Engineer: The target is a nuclear transport factor 2 family protein from Nocardiopsis, with this sequence: MPQSPGGPPPPPTSASVSSIGVEHALLSYLYLDRGDPDGYASLVDGAARFEHPGFPVAFGSEEAAALVLKCYGSSGIHRPRRVVAADGDVVVTGVLTRRAGGGDDQEFADLFAITEHGLLSSWRRYHRPTG

The starting antibody Fv, with heavy (HC) and light (LC) chains each numbered sequentially, is: VH: DVQLQESGPSLVKPSQTLSLTCSVTGDSIRNYRLSWIRKFPGNRLEYMGFVLSLGSTGYNPSLKSRISITRDTSKNQYYLDLNSVTTEDTATYYCANFMLKYWGQGTLVTVSA VL: DIVLTQSPATLSVTPGNSVSLSCRASQSIRKNLHWYQQKSHESPRLLIKYASTSLSGIPSRFSGSGSGTDFTLSINSVETEDFGMYFCQQSYSNIKTFGGGTKLEIK

Co-folded model of the target and the binder:
């Protein structure tokens, strides 16, 4: 599409890139729930930057997978409810259903950045405080 | 562990459709992502396309009008169809996982009259 | 389309010597570059993923480096089982591409 004068450059994502990013974001929950770091890393850009409070910044696909699995791996079942994608971002909201004895379900929102080809390049998890 | 195996005819006539099967054992393909790759005589590798876990596909632009990748989750199989083949499609065909870490053994398909 | 250019096309080496294989991308692929070995009548074998991470079971004499557009596979003290074809492959795009390969052969 033509670029408007004086505006920022157009976002690098297209409908097909956004669709691939959405599929990668949704598949990430399968790999988290299975405890599969190689599967998770396959969704992530080789130069990605993942952060979570209380942990060192993870650089690259393998450190990113290790971080996320350490924080949330095999702790229950992630149940995405809504996915919104625009301008190189994918937002997933849903519920993490804990295993028996693990406490109440936890609502979550994940913000992923994606590359121009749909690989996950950053991640932030937000949750609703439970009290 | 997941294992991949290609099967199909070894000889196809020009103008016909080349059809191959990739059989998967060790995991359900509902959660799997698959690639098709071919290796020409002379050792050149060409990525043909993929199918993702939700069924989305992507194809090499050089093949997009001729290629189709499909699957049957009840048989745990993937399929490659390449239409209107010529002798230039003679190659060893591989299926591999999306990361290209696990490869089938490959199957040679010769296109000749 | 992301083009990977490998050089040299053929590399003759006496076992025991060290070699480096080059892969150059037509645009930045960040660290999304992988190295494969393929011997006659075998499927490709992944050696190095994400430019520099060795797979389990790969001899330590293999190492990878680079980011962006310039990447190198190094083999320290080549052994006779190392002879064969070597390919780089990018995964930055979903439609992956391979380099043309470097044939490593005995001098």
């Amino acid at each position: 599409m033509p670029q408007s004068p004086g505006g920022p450059p157009p976002p690098p994502t297209s409908a097909s890139v956004s669709s691939i990013g959405v599929e990668h974001a949704l598949l990430s929950y399968l790999y988290l729930d299975r405890g599969d770091p190689d599967g998770y890393a396959s969704l992530v850009d080789g130069a990605a930057r993942f952060e979570h409070p209380g942990f060192p910044v993870a650089f690259g696909s393998e450190e990113a997978a290790a971080l996320v699995l350490k924080c949330y791996g095999s702790s229950g079942i992630h149940r995405p409810r809504r996915v919104v994608a625009a301008d190189g971002d994918v937002v997933v909201t849903g519920v993490l259903t804990r295993r028996a004895g693990g406490g109440d379900d936890q609502e979550f929102a994940d913000l992923f950045a994606i590359t121009e080809h749909g690989l996950l390049s950053s991640w932030r998890r937000y949750h609703r405080p439970t009290g | 562990d997941v294992q991949l195996q290609e099967s199909g005819p070894s000889l196809v006539k020009p103008s016909q459709t080349l059809s191959l099967t990739c059989s998967v054992t060790g995991d359900s393909i509902r959660n799997y992502r698959l690639s098709w790759i071919r290796k020409f005589p002379g050792n050149r590798l060409e990525y043909m396309g993929f199918v993702l876990s939700l069924g989305s596909t992507g194809y090499n632009p050089s093949l997009k009008s001729r290629i189709s990748i499909t699957r049957d989750t009840s048989k745990n199989q993937y399929y490659l169809d390449l239409n209107s083949v010529t002798t230039e499609d003679t190659a060893t065909y591989y299926c591999a996982n999306f990361m290209l870490k696990y490869w089938g053994q490959g199957t040679l398909v010769t296109v000749s009259a | 389309d992301i083009v990977l250019t490998q050089s040299p096309a053929t590399l003759s080496v006496t076992p025991g010597n060290s070699v480096s294989l080059s892969c150059r991308a037509s645009q930045s692929i960040r660290k999304n570059l992988h190295w494969y070995q393929q011997k006659s009548h075998e499927s490709p074998r992944l050696l190095i993923k994400y430019a520099s991470t060795s797979l389990s079971g790969i001899p330590s004499r293999f190492s990878g480096s680079g980011s962006g557009t310039d990447f190198t596979l190094s083999i320290n003290s080549v052994e006779t089982e190392d002879f064969g074809m070597y390919f780089c492959q990018q995964s930055y795009s979903n439609i992956k591409t391979f380099g043309g390969g470097t044939k490593l052969e005995i001098k």

Analyst: No binder here has been made or tested; all structures and binding effects are predicted.

Engineer: Is LC T53L/N94D tolerated without loss of predicted affinity?

Analyst: No, predicted affinity drops. In CDR-L2, leucine cannot keep Thr53's hydrogen bond to target Glu62. In CDR-L3, Asp94 loses asparagine's bond to the target His117 backbone, perhaps because aspartate has no side-chain donor. Either loss could matter.

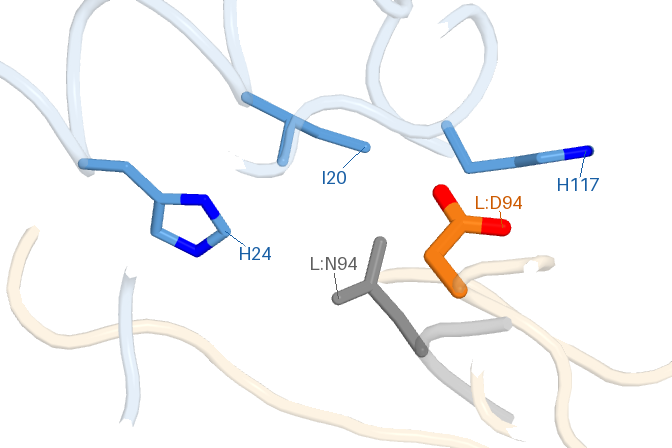
LC N94D near target Ile20 and His117, with the old side chain gray, the new one orange and target residues blue. The close-ups each come from a single predicted structure, whose polar contacts are dashed; the discussion ignores those that don't recur across predictions.

Engineer: If we swap in HC F98I and LC Y50D, does the binder hold on differently?

Analyst: Yes, its predicted hold weakens. LC Tyr50 bonds to the target Ala41 backbone and rests against Gly46 and Ser61, whereas aspartate only bonds to Ser61. HC Phe98 has little contact to lose, so the missing LC ring is the likelier cause.

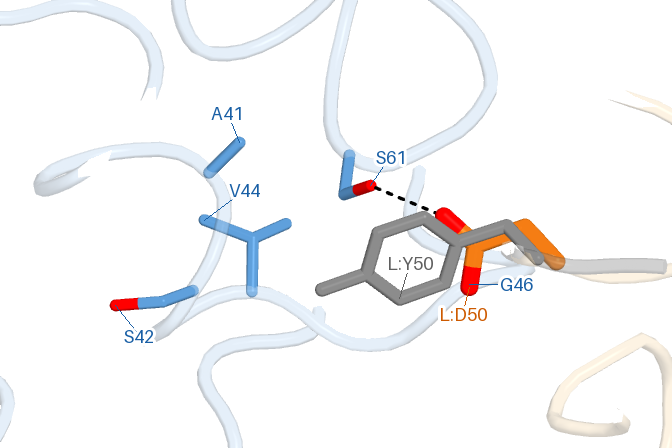
LC Y50D with target Ala41, Gly46 and Ser61.

Engineer: Is weaker binding expected from HC D27A/R33Y/S53P with LC N32P?

Analyst: No, comparable binding is predicted, so the baseline stays. The pose shifts, and HC Tyr33 bonds to target His24 where arginine bonded to Ser42. HC Pro53 keeps serine's contact with target Leu27. HC Ala27 gives up a salt bridge to target Arg34, and LC Pro32 loses bonds to target Asp45 and Gly46. New CDR-H2 bonds may compensate.

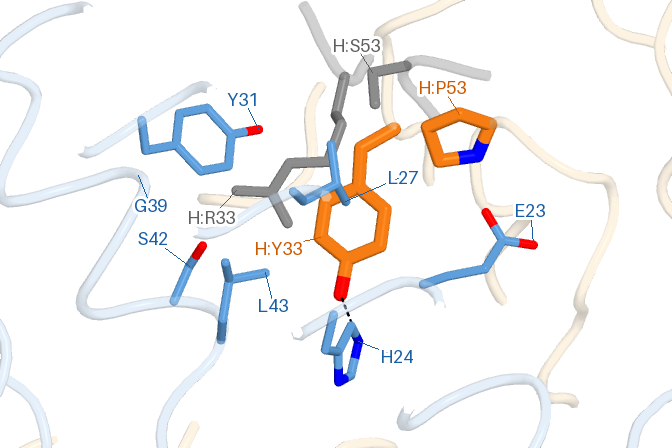
HC R33Y/S53P with target Glu23, His24, Leu27 and Ser42.

Engineer: Going by the predictions, is HC L52T with LC N32Q worth synthesizing for tighter binding?

Analyst: No, it is predicted to bind far worse. In CDR-H2, the smaller threonine loses leucine's hydrophobic contact with target Ile20. In CDR-L1, the longer glutamine bonds to target Ser61 instead of Asp45 and the Gly46 backbone.

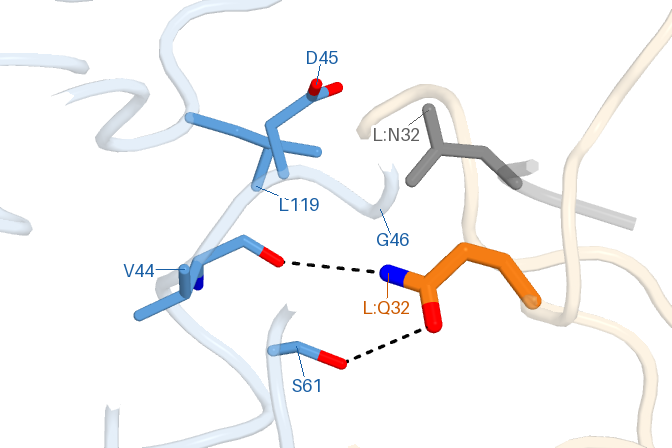
LC N32Q with target Asp45, Gly46 and Ser61.

Engineer: What is the expected effect of HC N31L/L52T with LC K31R/N32Q?

Analyst: Essentially none is expected, so the baseline stands. HC Leu31 loses contact with target Leu30, and LC Arg31 leaves target Gly46. But the pose shifts: HC Thr52 bonds to target Glu23, HC Ile29 meets target Leu30 and Arg34, and HC Arg30 pairs with target Asp36. The previous pair's penalty seems to depend on its surroundings.

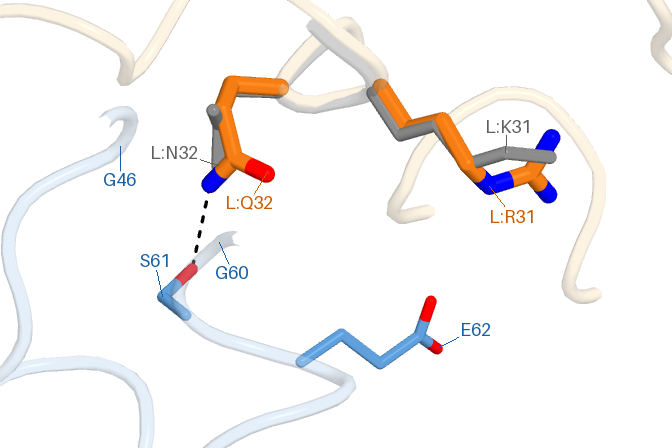
LC K31R/N32Q near target Gly46, Ser61 and Glu62, with the old binder overlaid on the new pose.

Engineer: Are HC F50I and LC Y92L tolerated?

Analyst: No, computed affinity falls. LC Tyr92 lies along the target's Thr115 to His117 stretch, while leucine only grazes the surface. HC Phe50 has just a faint contact with target Ile20 to lose, which points tentatively to the tyrosine.

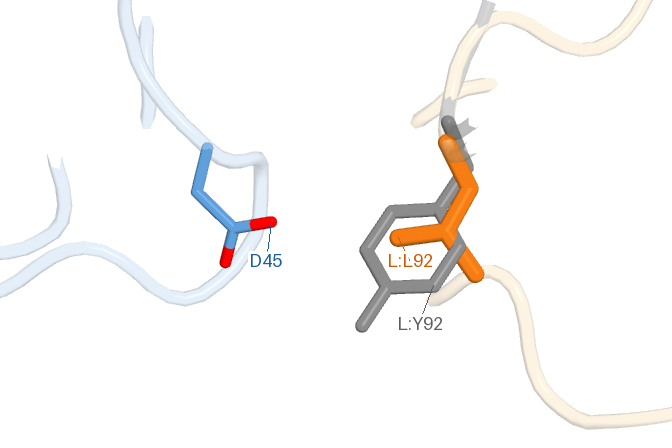
LC Y92L near target Asp45, with the old binder overlaid on the new pose.

Engineer: Does HC I29L/L54R with LC Y50W/N94Q change the hold?

Analyst: Yes, the predicted hold improves, and this becomes the baseline. In a shifted pose, LC Trp50 bonds to target Asp38 and covers Ala41, Ser61 and Glu62, a patch that plausibly suits a broad ring with a donor. LC Gln94 keeps the target His117 backbone bond and reaches Leu119. HC Leu29 gains contact with target Arg34, and HC Arg54 adds a backbone bond to target Glu23. No substitution can be credited alone.

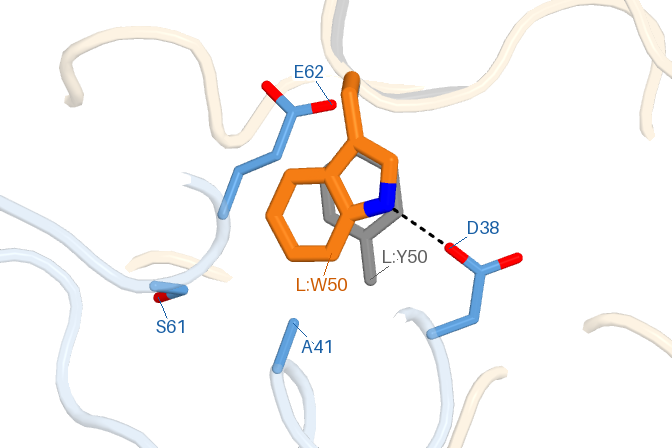
LC Y50W with target Asp38, Ala41, Ser61 and Glu62, with the old binder overlaid on the new pose.

Engineer: Is HC F50N/L52R with LC N32M/Y92R expected to bind less well than the baseline?

Analyst: Yes, far weaker binding is predicted. The complex cannot be placed reliably, so the new contacts are unknown. In the baseline, HC Phe50 and Leu52 lie by target Ile20, LC Asn32 now bonds to target Ser61, and LC Tyr92 sits against target Gly46 and Ala47. Polar or charged groups may suit those nonpolar spots poorly.

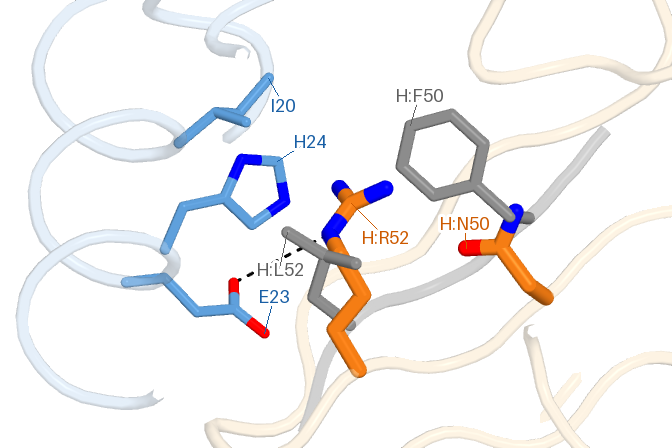
HC F50N/L52R with target Ile20, Glu23 and His24.

Engineer: Is HC M99P with LC S93E worth making?

Analyst: Yes, it is predicted to bind better and is carried forward. The local contacts don't explain why. In CDR-H3, methionine touches target Asp38, Gly39 and Ser42, while proline only brushes Asp38. LC Glu93, like serine, hardly meets target Leu119. The gain may lie in CDR-H2, where HC Gly55 and Ser56 now bond to target Glu23.

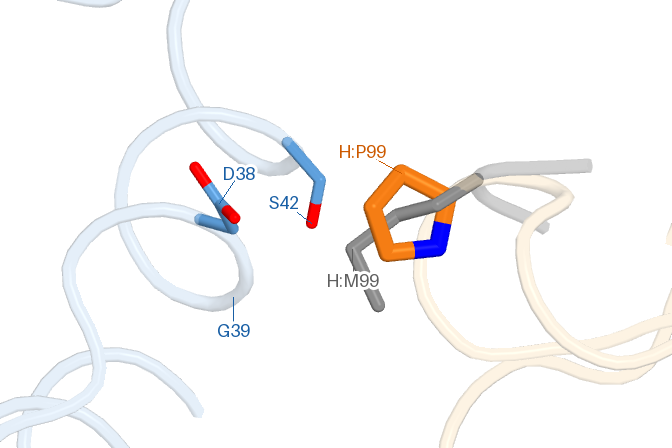
HC M99P with target Asp38, Gly39 and Ser42.

Engineer: What is expected from HC Y32E with LC R30Y/N32S/W50Y?

Analyst: It is expected to diminish binding greatly. LC Tyr50 lacks tryptophan's bond to target Asp38, LC Ser32 loses the bond to target Ser61, and LC Tyr30 lies by target Gly46 and Ala47 rather than Phe59. HC Glu32 keeps tyrosine's neighbors, target Leu27 and Leu30, which offer its charge no partner.

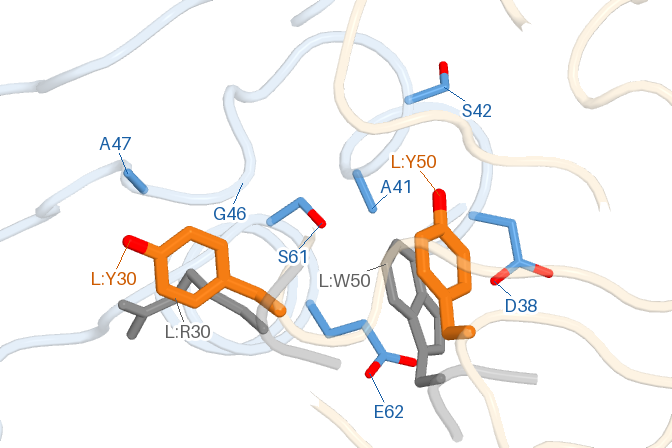
LC R30Y/W50Y with target Asp38, Ala41, Gly46, Ala47 and Glu62.

Engineer: Are HC P99G and LC N32D tolerated?

Analyst: No, predicted affinity falls sharply. LC Asp32 still bonds to target Ser61, but brings negative charge toward an acidic region. HC Gly99 loses proline's light touch on target Asp38 and may loosen the loop. Backbone bonds from HC Gly55 and Ser56 to target Glu23 also disappear.

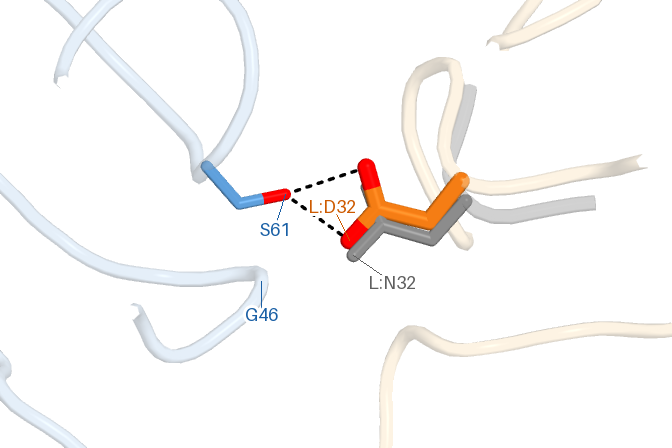
LC N32D with target Gly46 and Ser61.

Engineer: If we swap in HC R54N and LC R30W, is the hold different?

Analyst: Yes, the modelled hold is much weaker. HC Asn54 still touches target Glu23, but the backbone bonds to it from HC positions 53 through 56 vanish. Arginine may help settle that loop around the carboxylate. LC Trp30 also trades target Phe59 for Ala47, so the cause is uncertain.

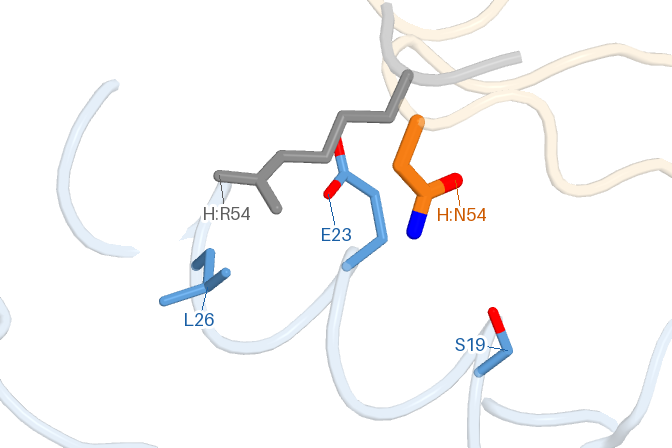
HC R54N with target Ser19, Glu23 and Leu26.

Engineer: Is weaker binding predicted for LC W50Y/Q94T?

Analyst: Yes, weaker binding is predicted. LC Tyr50 loses the bond to target Asp38 and only skims the patch tryptophan covers. LC Thr94, probably too short, loses glutamine's bond to the target His117 backbone and its contact with Leu119.

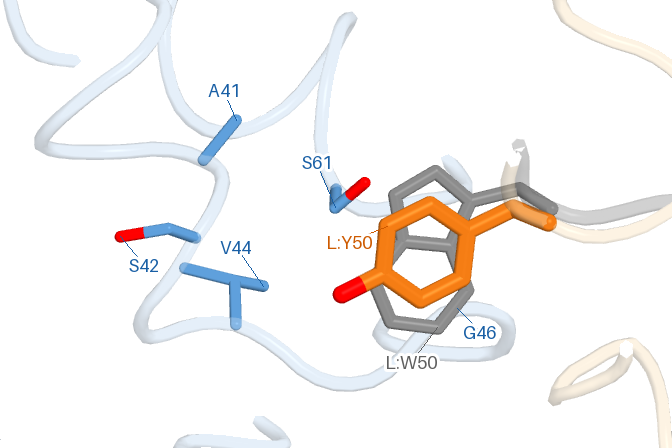
LC W50Y near target Ala41, Ser42 and Ser61, with the old binder overlaid on the new pose.

Engineer: Is HC Y32E/F98N worth synthesizing?

Analyst: Yes, binding is predicted to improve, making this the baseline. HC Asn98 replaces phenylalanine's contact with target Asp38 and Gly39 by hydrogen bonds to Tyr31 and Ser42. HC position 32 leaves target Leu27 and Leu30: glutamate bonds to Tyr31 and takes over the Arg34 salt bridge from HC Asp27. It found neither partner in its earlier trial, so its value probably depends on context, perhaps on the smaller HC Asn98.

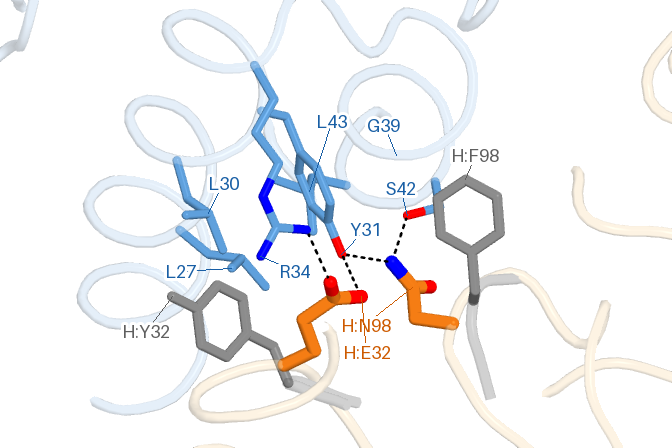
HC Y32E/F98N with target Leu27, Leu30, Tyr31, Arg34 and Ser42.

Engineer: What is the expected effect of HC L52H with LC Y92N?

Analyst: Much weaker binding is expected. HC His52 gains a bond to target His24 but loses leucine's contact with Ile20, and HC Arg33 loses its bonds to target His24 and Ser42. LC Asn92 keeps the backbone bond to target Gly46 but no longer covers Ala47. Both substitutions sacrifice nonpolar contact, which may explain the drop.

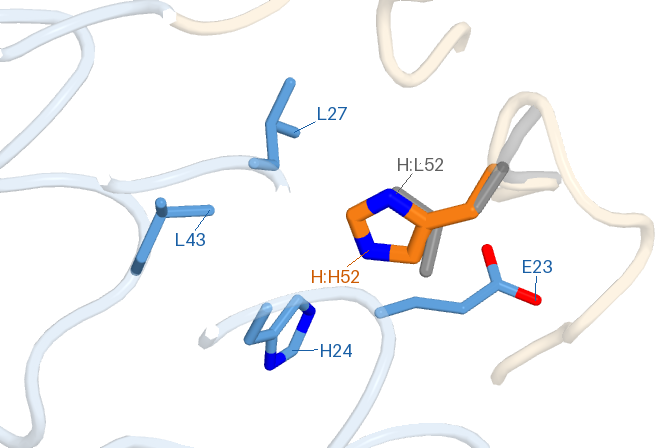
HC L52H near target Glu23, His24 and Leu27, with the old binder overlaid on the new pose.

Engineer: Which design is best overall?

Analyst: The one carrying HC I29L/Y32E/L54R/F98N/M99P and LC Y50W/S93E/N94Q. It is predicted to bind far better than the start, with a confidently modelled interface: VH: DVQLQESGPSLVKPSQTLSLTCSVTGDSLRNERLSWIRKFPGNRLEYMGFVLSRGSTGYNPSLKSRISITRDTSKNQYYLDLNSVTTEDTATYYCANNPLKYWGQGTLVTVSA VL: DIVLTQSPATLSVTPGNSVSLSCRASQSIRKNLHWYQQKSHESPRLLIKWASTSLSGIPSRFSGSGSGTDFTLSINSVETEDFGMYFCQQSYEQIKTFGGGTKLEIK

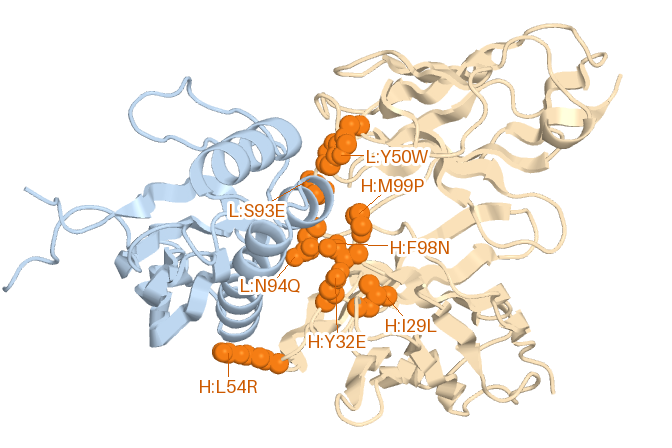
The final complex, with the target pale blue, the binder pale orange and side chains that differ from the start as orange spheres.

Engineer: What does this target want from a binder?

Analyst: The predictions favor a CDR-H2 loop, HC Ser53 through Ser56 with arginine at 54, that surrounds target Glu23 with hydrogen-bond donors, plus hydrophobic HC Phe50 and Leu52 against target Ile20. They favor polar partners along the target's helices: HC Glu32 for Tyr31 and Arg34, HC Asn98 for Tyr31 and Ser42, and HC Arg33 for His24, with proline at HC 99.

On the light chain, they favor large aromatics, with LC Trp50 by target Asp38 and Ala41 and LC Tyr92 over target Gly46 and Ala47. Neutral amides suit LC 32 and 94, bonding to target Ser61 and the His117 backbone, while LC Lys49 pairs with target Asp38.

They disfavor aspartate at LC 32, 50 or 94, aromatics in place of LC Arg30, smaller replacements for LC Trp50 or Tyr92, and usually polar replacements for HC Leu52. Every trial combines substitutions, so each single-position preference remains an inference.